# Mutating a minibinder against Alteromonas arginine decarboxylase

The target was arginine decarboxylase from Alteromonas, possibly just one domain of it.

Target sequence: MSEFPSKRTFDIETYQNCILVTLRGHWDTATNISYLGELTTTLQKRNGKPFHLLVDIRAWSTPDSEIDSRIRQPIQLDRRNQLSELWLEDENTNADHIAKKYFVNEAFVLERTQDAGVFLGLASERVEPSTMAYVKSWVHTATP

Starting minibinder: QTFEEKEESFKDNLDELFEEASGFFSKNSLRILRQIFESLLEEAKELEEKDEEAAEEKFEELQEIIKEMYDEIKKRNQ

Co-folded model of the target and the binder:
């Protein structure tokens, strides 16, 4: 059995109406662009169907906020059918520059927490019980 | 160097970046990369009308970003 040597810098997966995003490690600009492109592709594949976006950034060494803001500044993701967004962070996460974009243009409030139990509670208020089994497993396995 | 010459140089360097990037990035990543640089170039062009010195500084920042991205992509393509 071959052993997977390391976790990817990001994973994006879709389960039912949830998009599950895990960000990890230190990013360079090329990784950031690849992620934004893959996220864009994932949103396009929803083909107008509603979705919840659940993001685990506990293991992410957030990029320099000035550089990341310049990268993100001209980018508009298609969030017209997005129902919610939840972030699971840790105390060292520096993602306020990303969160600020949601206060201007979104029909939903971004929910941020550093507590996995709170995160799962917020998710359970939004997704179906059968989806929550997957989400719980995902939270347990997403961060080493 | 005139603003027009700086813009032409920027576009040439951007073409080189995209030539290298096309073998590395997906279509949506390339579109995002283009959106970023088009937005930044437009900012510099608008600034030129108001403050030539600030516009020059902005162009220098853009060229630095292109160079850093180019170098990183070159490493990954090796």

All structures and effects described here are model predictions, and none was tested in the laboratory.

## Val32, Met65 and Pro72

With valine in place of the binder's Ile32, methionine in place of Ile65 and proline in place of Glu72, predicted affinity fell sharply. No reliable complex emerged, so the starting design remained the parent. Ile32, in helix 2, had rested against target Ile33, Leu36 and Ile75. Valine may have underfilled that hydrophobic patch, while proline, lacking a backbone NH, could have disrupted helix 3.

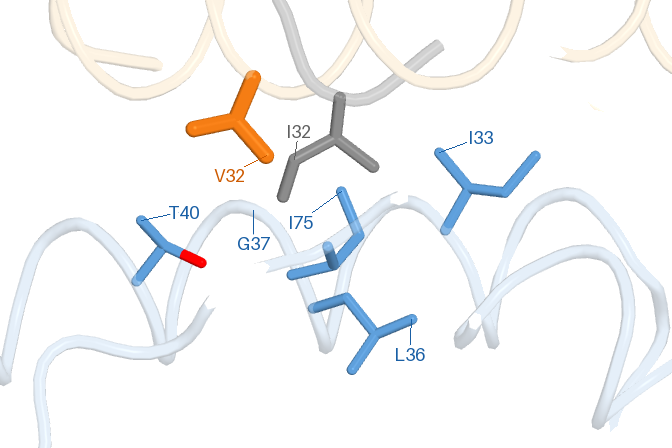
Valine in place of binder Ile32 near target Ile33, Leu36 and Ile75, with the old side chain gray, the new one orange and target residues blue. Here and below, any dashes link polar atoms that lie close in one sampled model; some don't hold up in repeat predictions, and the text doesn't count them.

## Ile29, Asn39 and Phe69

The mutant with isoleucine in place of Ser29, asparagine in place of Ser39 and phenylalanine in place of Met69 ranked far worse, with no dependable binding mode. Ser29 had hydrogen-bonded to the backbone of target Ile33, which isoleucine's side chain cannot do. The rigid phenylalanine may also have fitted poorly where flexible Met69 had met target Thr29.

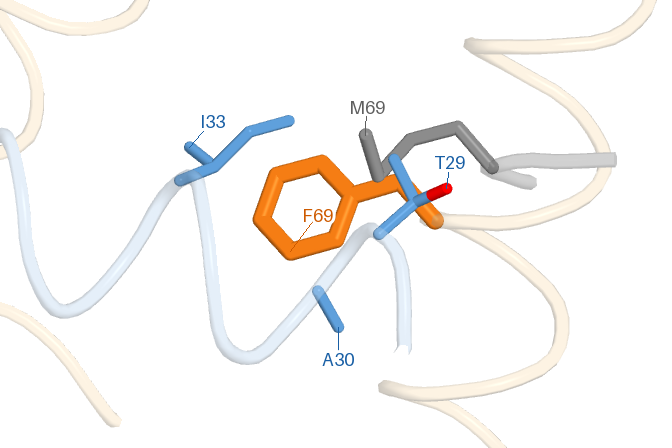
Phenylalanine in place of binder Met69, beside target Thr29, Ala30 and Ile33.

## Met25, Asp38 and Asn76

Methionine in place of Phe25, aspartate in place of Glu38 and asparagine in place of Arg76 made a poorer predicted binder. The loop residue Phe25 had covered target Ala30, Ile33 and Ser34, whereas methionine only grazed Ile33. Asn76 hydrogen-bonded to target Asp28 but gave up arginine's salt bridge there and its bond to target Thr31. Binder Ser29 also lost its backbone partner, while position 38 made no lasting contact either way.

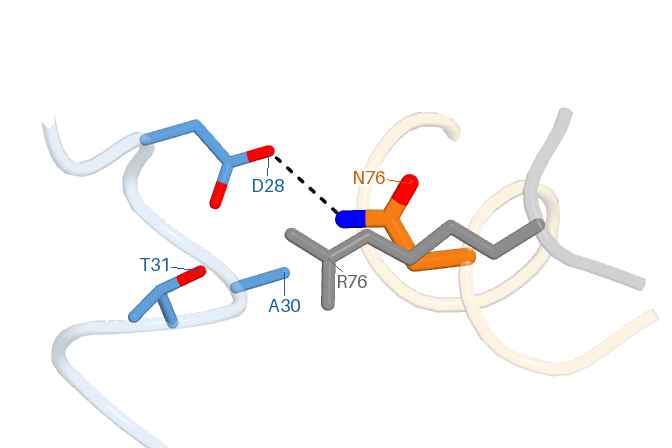
Asparagine in place of binder Arg76, with target Asp28, Ala30 and Thr31.

## Trp36, Ile39 and Tyr69

Tryptophan in place of Ile36, isoleucine in place of Ser39 and tyrosine in place of Met69 had a large negative predicted effect. The mutant could not be placed with confidence. Ile36 had nestled against target Ile71, Pro74 and Ile75, with Ser39 also on Pro74, so enlarging these side chains together may have crowded the interface.

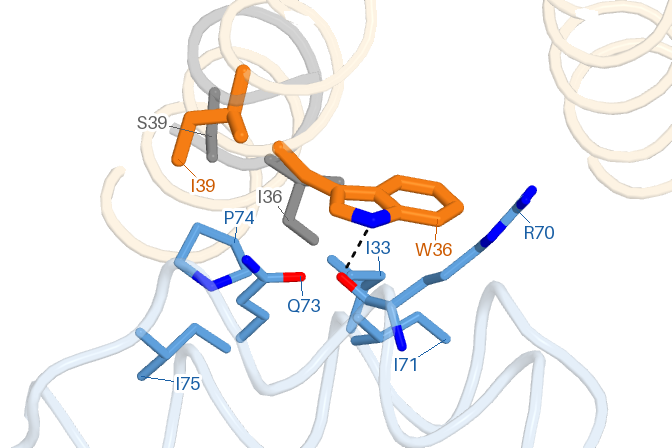
Tryptophan and isoleucine in place of binder Ile36 and Ser39, near target Ile71, Pro74 and Ile75.

## Asn31, Tyr43 and Tyr76

Given asparagine in place of Arg31 and tyrosines in place of Glu43 and Arg76, the binder ranked much worse, and its placement became uncertain. Arg31 and Glu43 had only brushed the target. Arg76 had bonded to target Asp28 and Thr31, making its replacement a plausible, though unproven, cause.

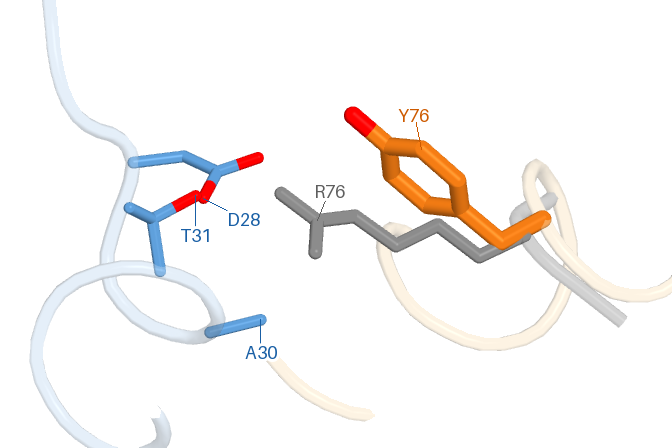
Tyrosine in place of binder Arg76 near target Asp28, Ala30 and Thr31, with the mutant overlaid on the parent's pose.

## Lys35, Leu36 and Gln72

With lysine in place of Gln35, leucine in place of Ile36 and glutamine in place of Glu72, predicted affinity rose, and this mutant became the parent. Glu72 had put a negative charge beside target Asp28. Neutral glutamine presumably relieved that repulsion, and it hydrogen-bonded to the backbone of target Ala30.

Lys35 lay against target Pro74, and Leu36 against target Ile71. Target Arg70 exchanged its salt bridge to binder Glu61 for one to Glu43 and gained a hydrogen bond from Ser39. This mutant alone could not apportion the credit among its mutations.

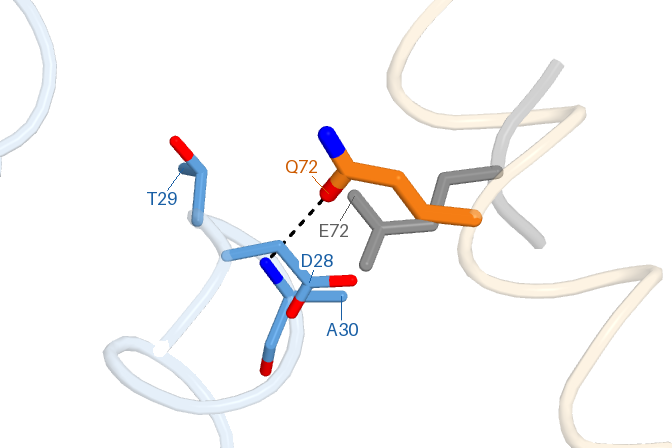
Glutamine in place of binder Glu72, beside target Asp28, Thr29 and Ala30.

## Val25, Val32 and Phe76

Valines in place of Phe25 and Ile32, plus phenylalanine in place of Arg76, gave a far poorer predicted binder without a credible pose. Both valines shortened side chains that had touched target Ile33, and phenylalanine had no polar group to offer target Asp28 or Thr31.

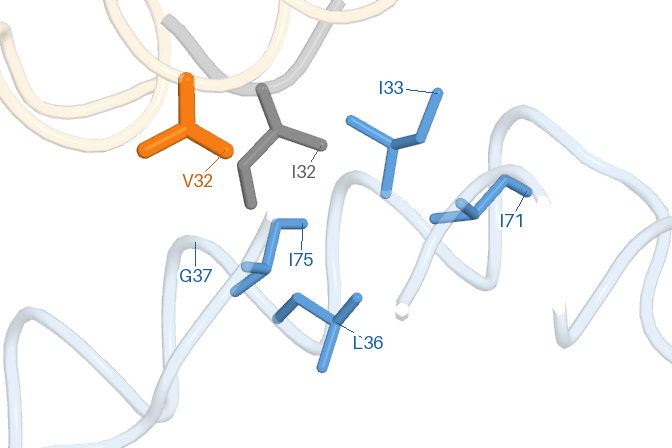
Valine in place of binder Ile32, near target Ile33, Leu36 and Ile75.

## Tyr25, Lys32 and Met40

The predicted effect of tyrosine in place of Phe25, lysine in place of Ile32 and methionine in place of Leu40 was strongly negative. No convincing complex formed. Lysine would have brought a charge among target Ile33, Leu36 and Ile75, which was probably costly. The other mutations altered residues that had lain against target Ala30 and Arg70, respectively.

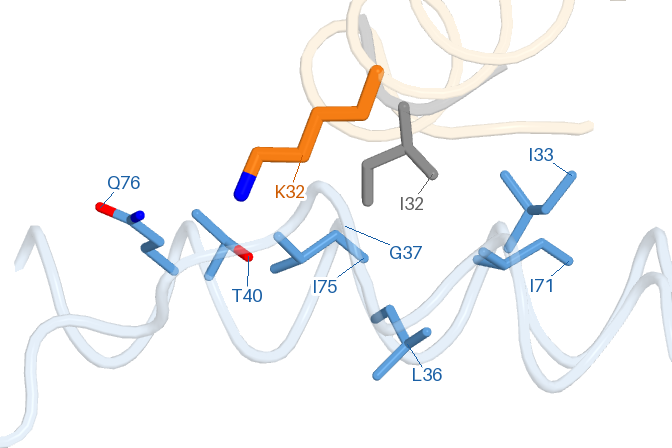
Lysine in place of binder Ile32 near target Ile33, Leu36 and Ile75, with the mutant overlaid on the parent's pose.

## Gln29, Gly32 and Asp43

Glutamine in place of Ser29, glycine in place of Ile32 and aspartate in place of Glu43 ranked far below the parent. The binder docked differently, with Gln29 bonding to target Thr40 and the backbone of target Gln76. Glycine had no side chain to fill the hydrophobic patch, and the shorter Asp43 made no salt bridge with target Arg70.

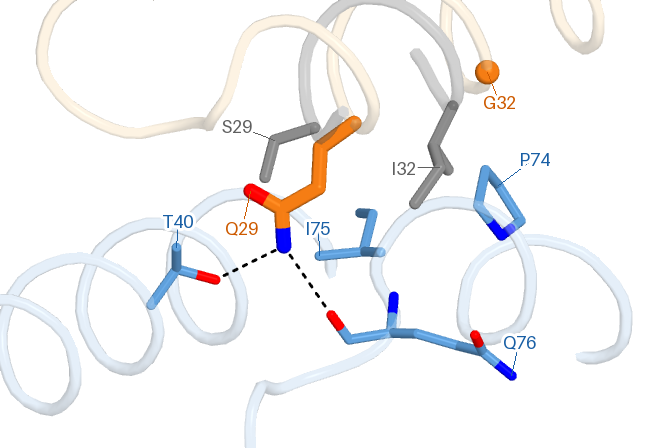
Glutamine and glycine in place of binder Ser29 and Ile32 near target Thr40, Pro74, Ile75 and Gln76, with the parent overlaid on the new pose.

## Trp32, Trp43 and Gln69

When tryptophans stood in place of Ile32 and Glu43, and glutamine in place of Met69, predicted affinity fell steeply. The pose shifted. Trp32 reached target Gly37 and Thr40 but left Ile33, Trp43 could not keep the salt bridge to target Arg70, and Gln69 lost methionine's hold on target Thr29 and Ala30. Extra bulk apparently did not compensate.

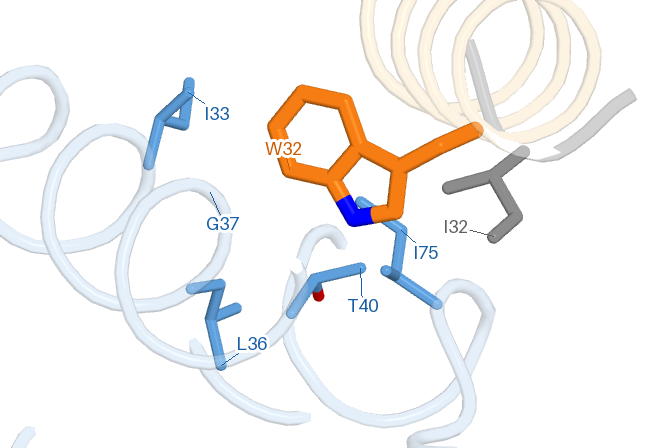
Tryptophan in place of binder Ile32 near target Ile33, Leu36, Gly37, Thr40 and Ile75, with the parent overlaid on the new pose.

## His76

Histidine in place of Arg76, on its own, gave a better predicted binder and was carried forward as the parent. Although the salt bridge disappeared, this helix 3 residue hydrogen-bonded to both target Asp28 and Thr31 and rested against Asp28. Binder Met69 also gained contact with target Ile33. A compact polar ring may have suited this spot better than a long, flexible chain.

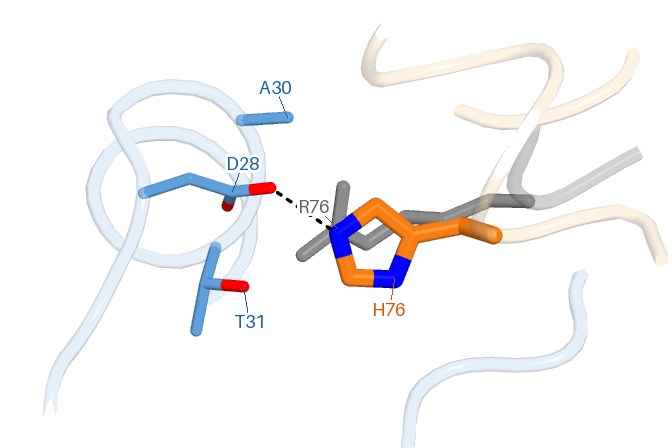
Histidine in place of binder Arg76, with target Asp28, Ala30 and Thr31.

## Met25, Ile36 and Leu63

Methionine in place of Phe25, isoleucine in place of Leu36 and leucine in place of Gln63 ranked much worse. Methionine again scarcely reached target Ile33, and binder Ser29 again lost its backbone bond there. Ile36 left target Ile67 for Ile33 and Pro74, while binder Ser39 let go of target Arg70. Position 63 had no stable target contact before or after.

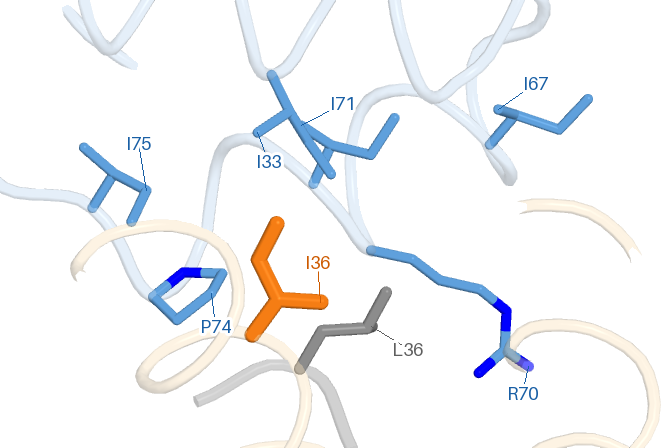
Isoleucine in place of binder Leu36, among target Ile33, Ile67, Ile71 and Pro74.

## Ile36

With only isoleucine in place of Leu36, predicted affinity fell, so leucine stayed. Isoleucine kept target Ile71 but traded Ile67 for Ile33. Binder Ser39 and Leu40 lost target Arg70, which regained its bridge to Glu61, and binder Ile65 lost target Ile67. Isoleucine branches closer to the backbone than leucine, and that shape probably seated the neighboring residues less well.

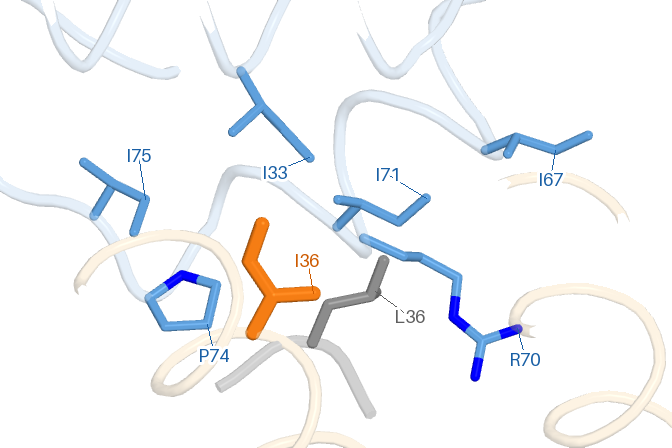
Isoleucine in place of binder Leu36, with target Ile33, Ile67, Arg70 and Ile71.

## Thr31

Threonine in place of Arg31 left predicted affinity essentially unchanged, and the parent was retained. This helix 2 arginine had merely skimmed target Thr40 and Gln44, so little seemed to be lost when threonine made no lasting contact.

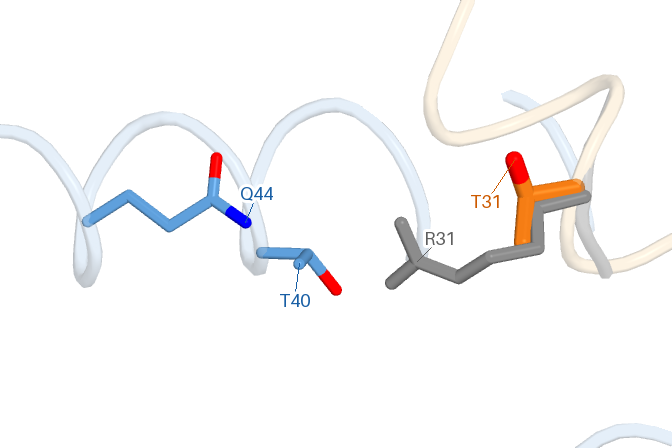
Threonine in place of binder Arg31, near target Thr40 and Gln44.

## Met25, Ala29 and Val69

Combining methionine in place of Phe25, alanine in place of Ser29 and valine in place of Met69 had a negative predicted effect. Met25 made only glancing contact. Ala29 still touched target Ile33 but lacked the hydroxyl to bond to its backbone, and Val69 kept target Thr29 while losing Ala30 and Ile33. Together, these losses probably outweighed binder His76's added packing on target Ala30 and Thr31.

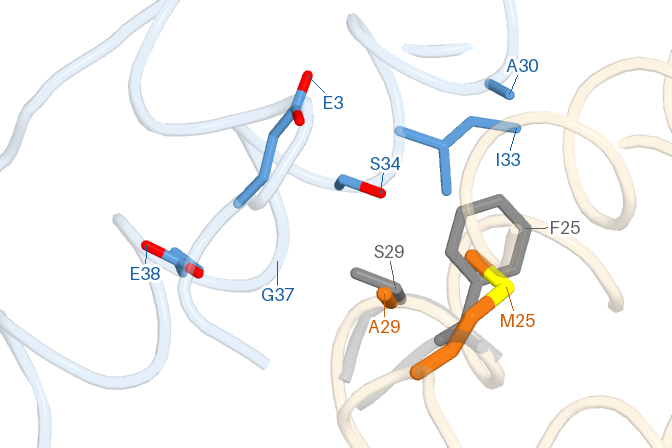
Alanine and methionine in place of binder Ser29 and Phe25, near target Ala30, Ile33 and Ser34.

## Gln28, Leu29 and Glu40

Glutamine in place of Asn28, leucine in place of Ser29 and glutamate in place of Leu40 produced a much poorer predicted binder. In an altered pose, Gln28 bonded to target Asp78, abandoning asparagine's bonds to target Thr41 and Gln44. Leu29 lay on target Leu36 and Thr40, away from Ile33. Glu40 formed salt bridges with target Arg70 and Lys101, which apparently could not offset the displacement.

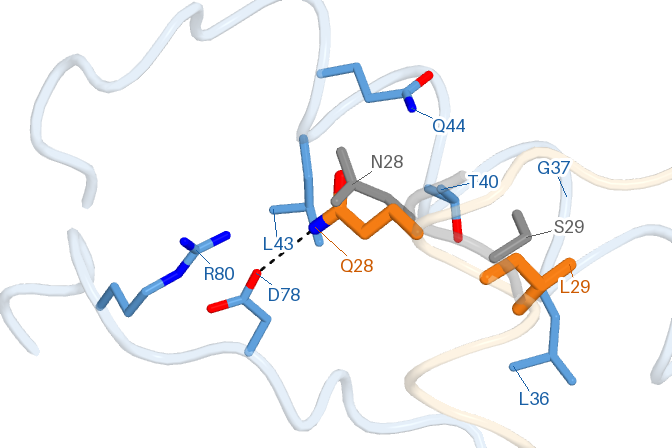
Glutamine and leucine in place of binder Asn28 and Ser29 near target Leu36, Thr40, Gln44 and Asp78, with the parent overlaid on the new pose.

## Leu24, Ile36 and Asn72

The mutant with leucine in place of Phe24, isoleucine in place of Leu36 and asparagine in place of Gln72 ranked far worse and had no trustworthy pose. Ile36 had already been unfavorable alone, and asparagine may have been too short to keep glutamine's bonds to the backbone of target Thr29 and Ala30. Phe24, in helix 1, had no stable target contact, so contacts could not explain any part it played.

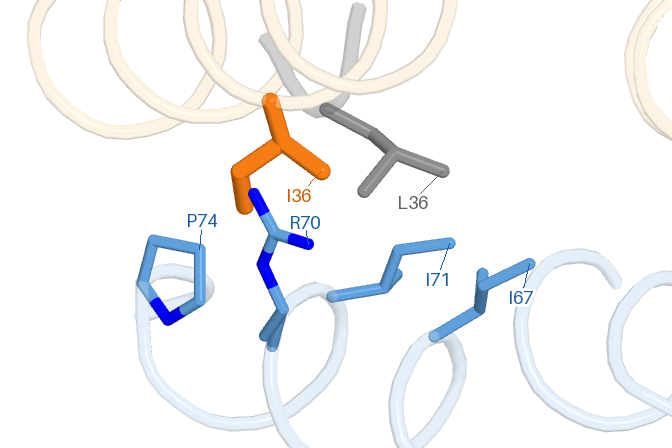
Isoleucine in place of binder Leu36, near target Ile67, Arg70, Ile71 and Pro74.

## The final design and the target's preferences

The best design carried lysine in place of Gln35, leucine in place of Ile36, glutamine in place of Glu72 and histidine in place of Arg76. It ranked far better than the start, with a confidently modelled interface.

Final sequence: QTFEEKEESFKDNLDELFEEASGFFSKNSLRILRKLFESLLEEAKELEEKDEEAAEEKFEELQEIIKEMYDQIKKHNQ

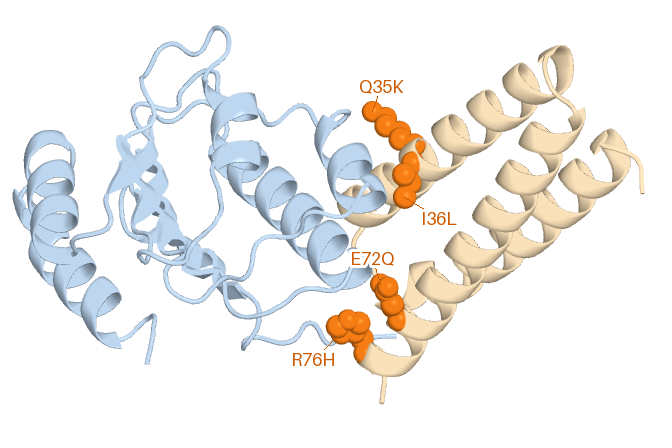
The final complex, with the target pale blue, the binder pale orange and side chains that differ from the start as orange spheres.

The predictions favored closely fitting hydrophobic side chains: binder Phe25, Ile32 and Met69 around target Ile33, and Leu36 against target Ile67 and Ile71. Short polar residues accompanied them, with Asn28 bonding to target Thr41 and Gln44, and Ser29 to the backbone of target Ile33. Binder Ser39, Leu40 and Glu43 met target Arg70 with a hydroxyl, a nonpolar surface and a negative charge. Near target Asp28, the favored residues were the hydrogen-bonding Gln72 and His76.

The predictions argued against isoleucine at binder position 36. More tentatively, because these mutations came in groups, they disfavored shrinking, enlarging or charging Ile32, replacing Phe25, Ser29 or Met69, and placing an acid beside target Asp28.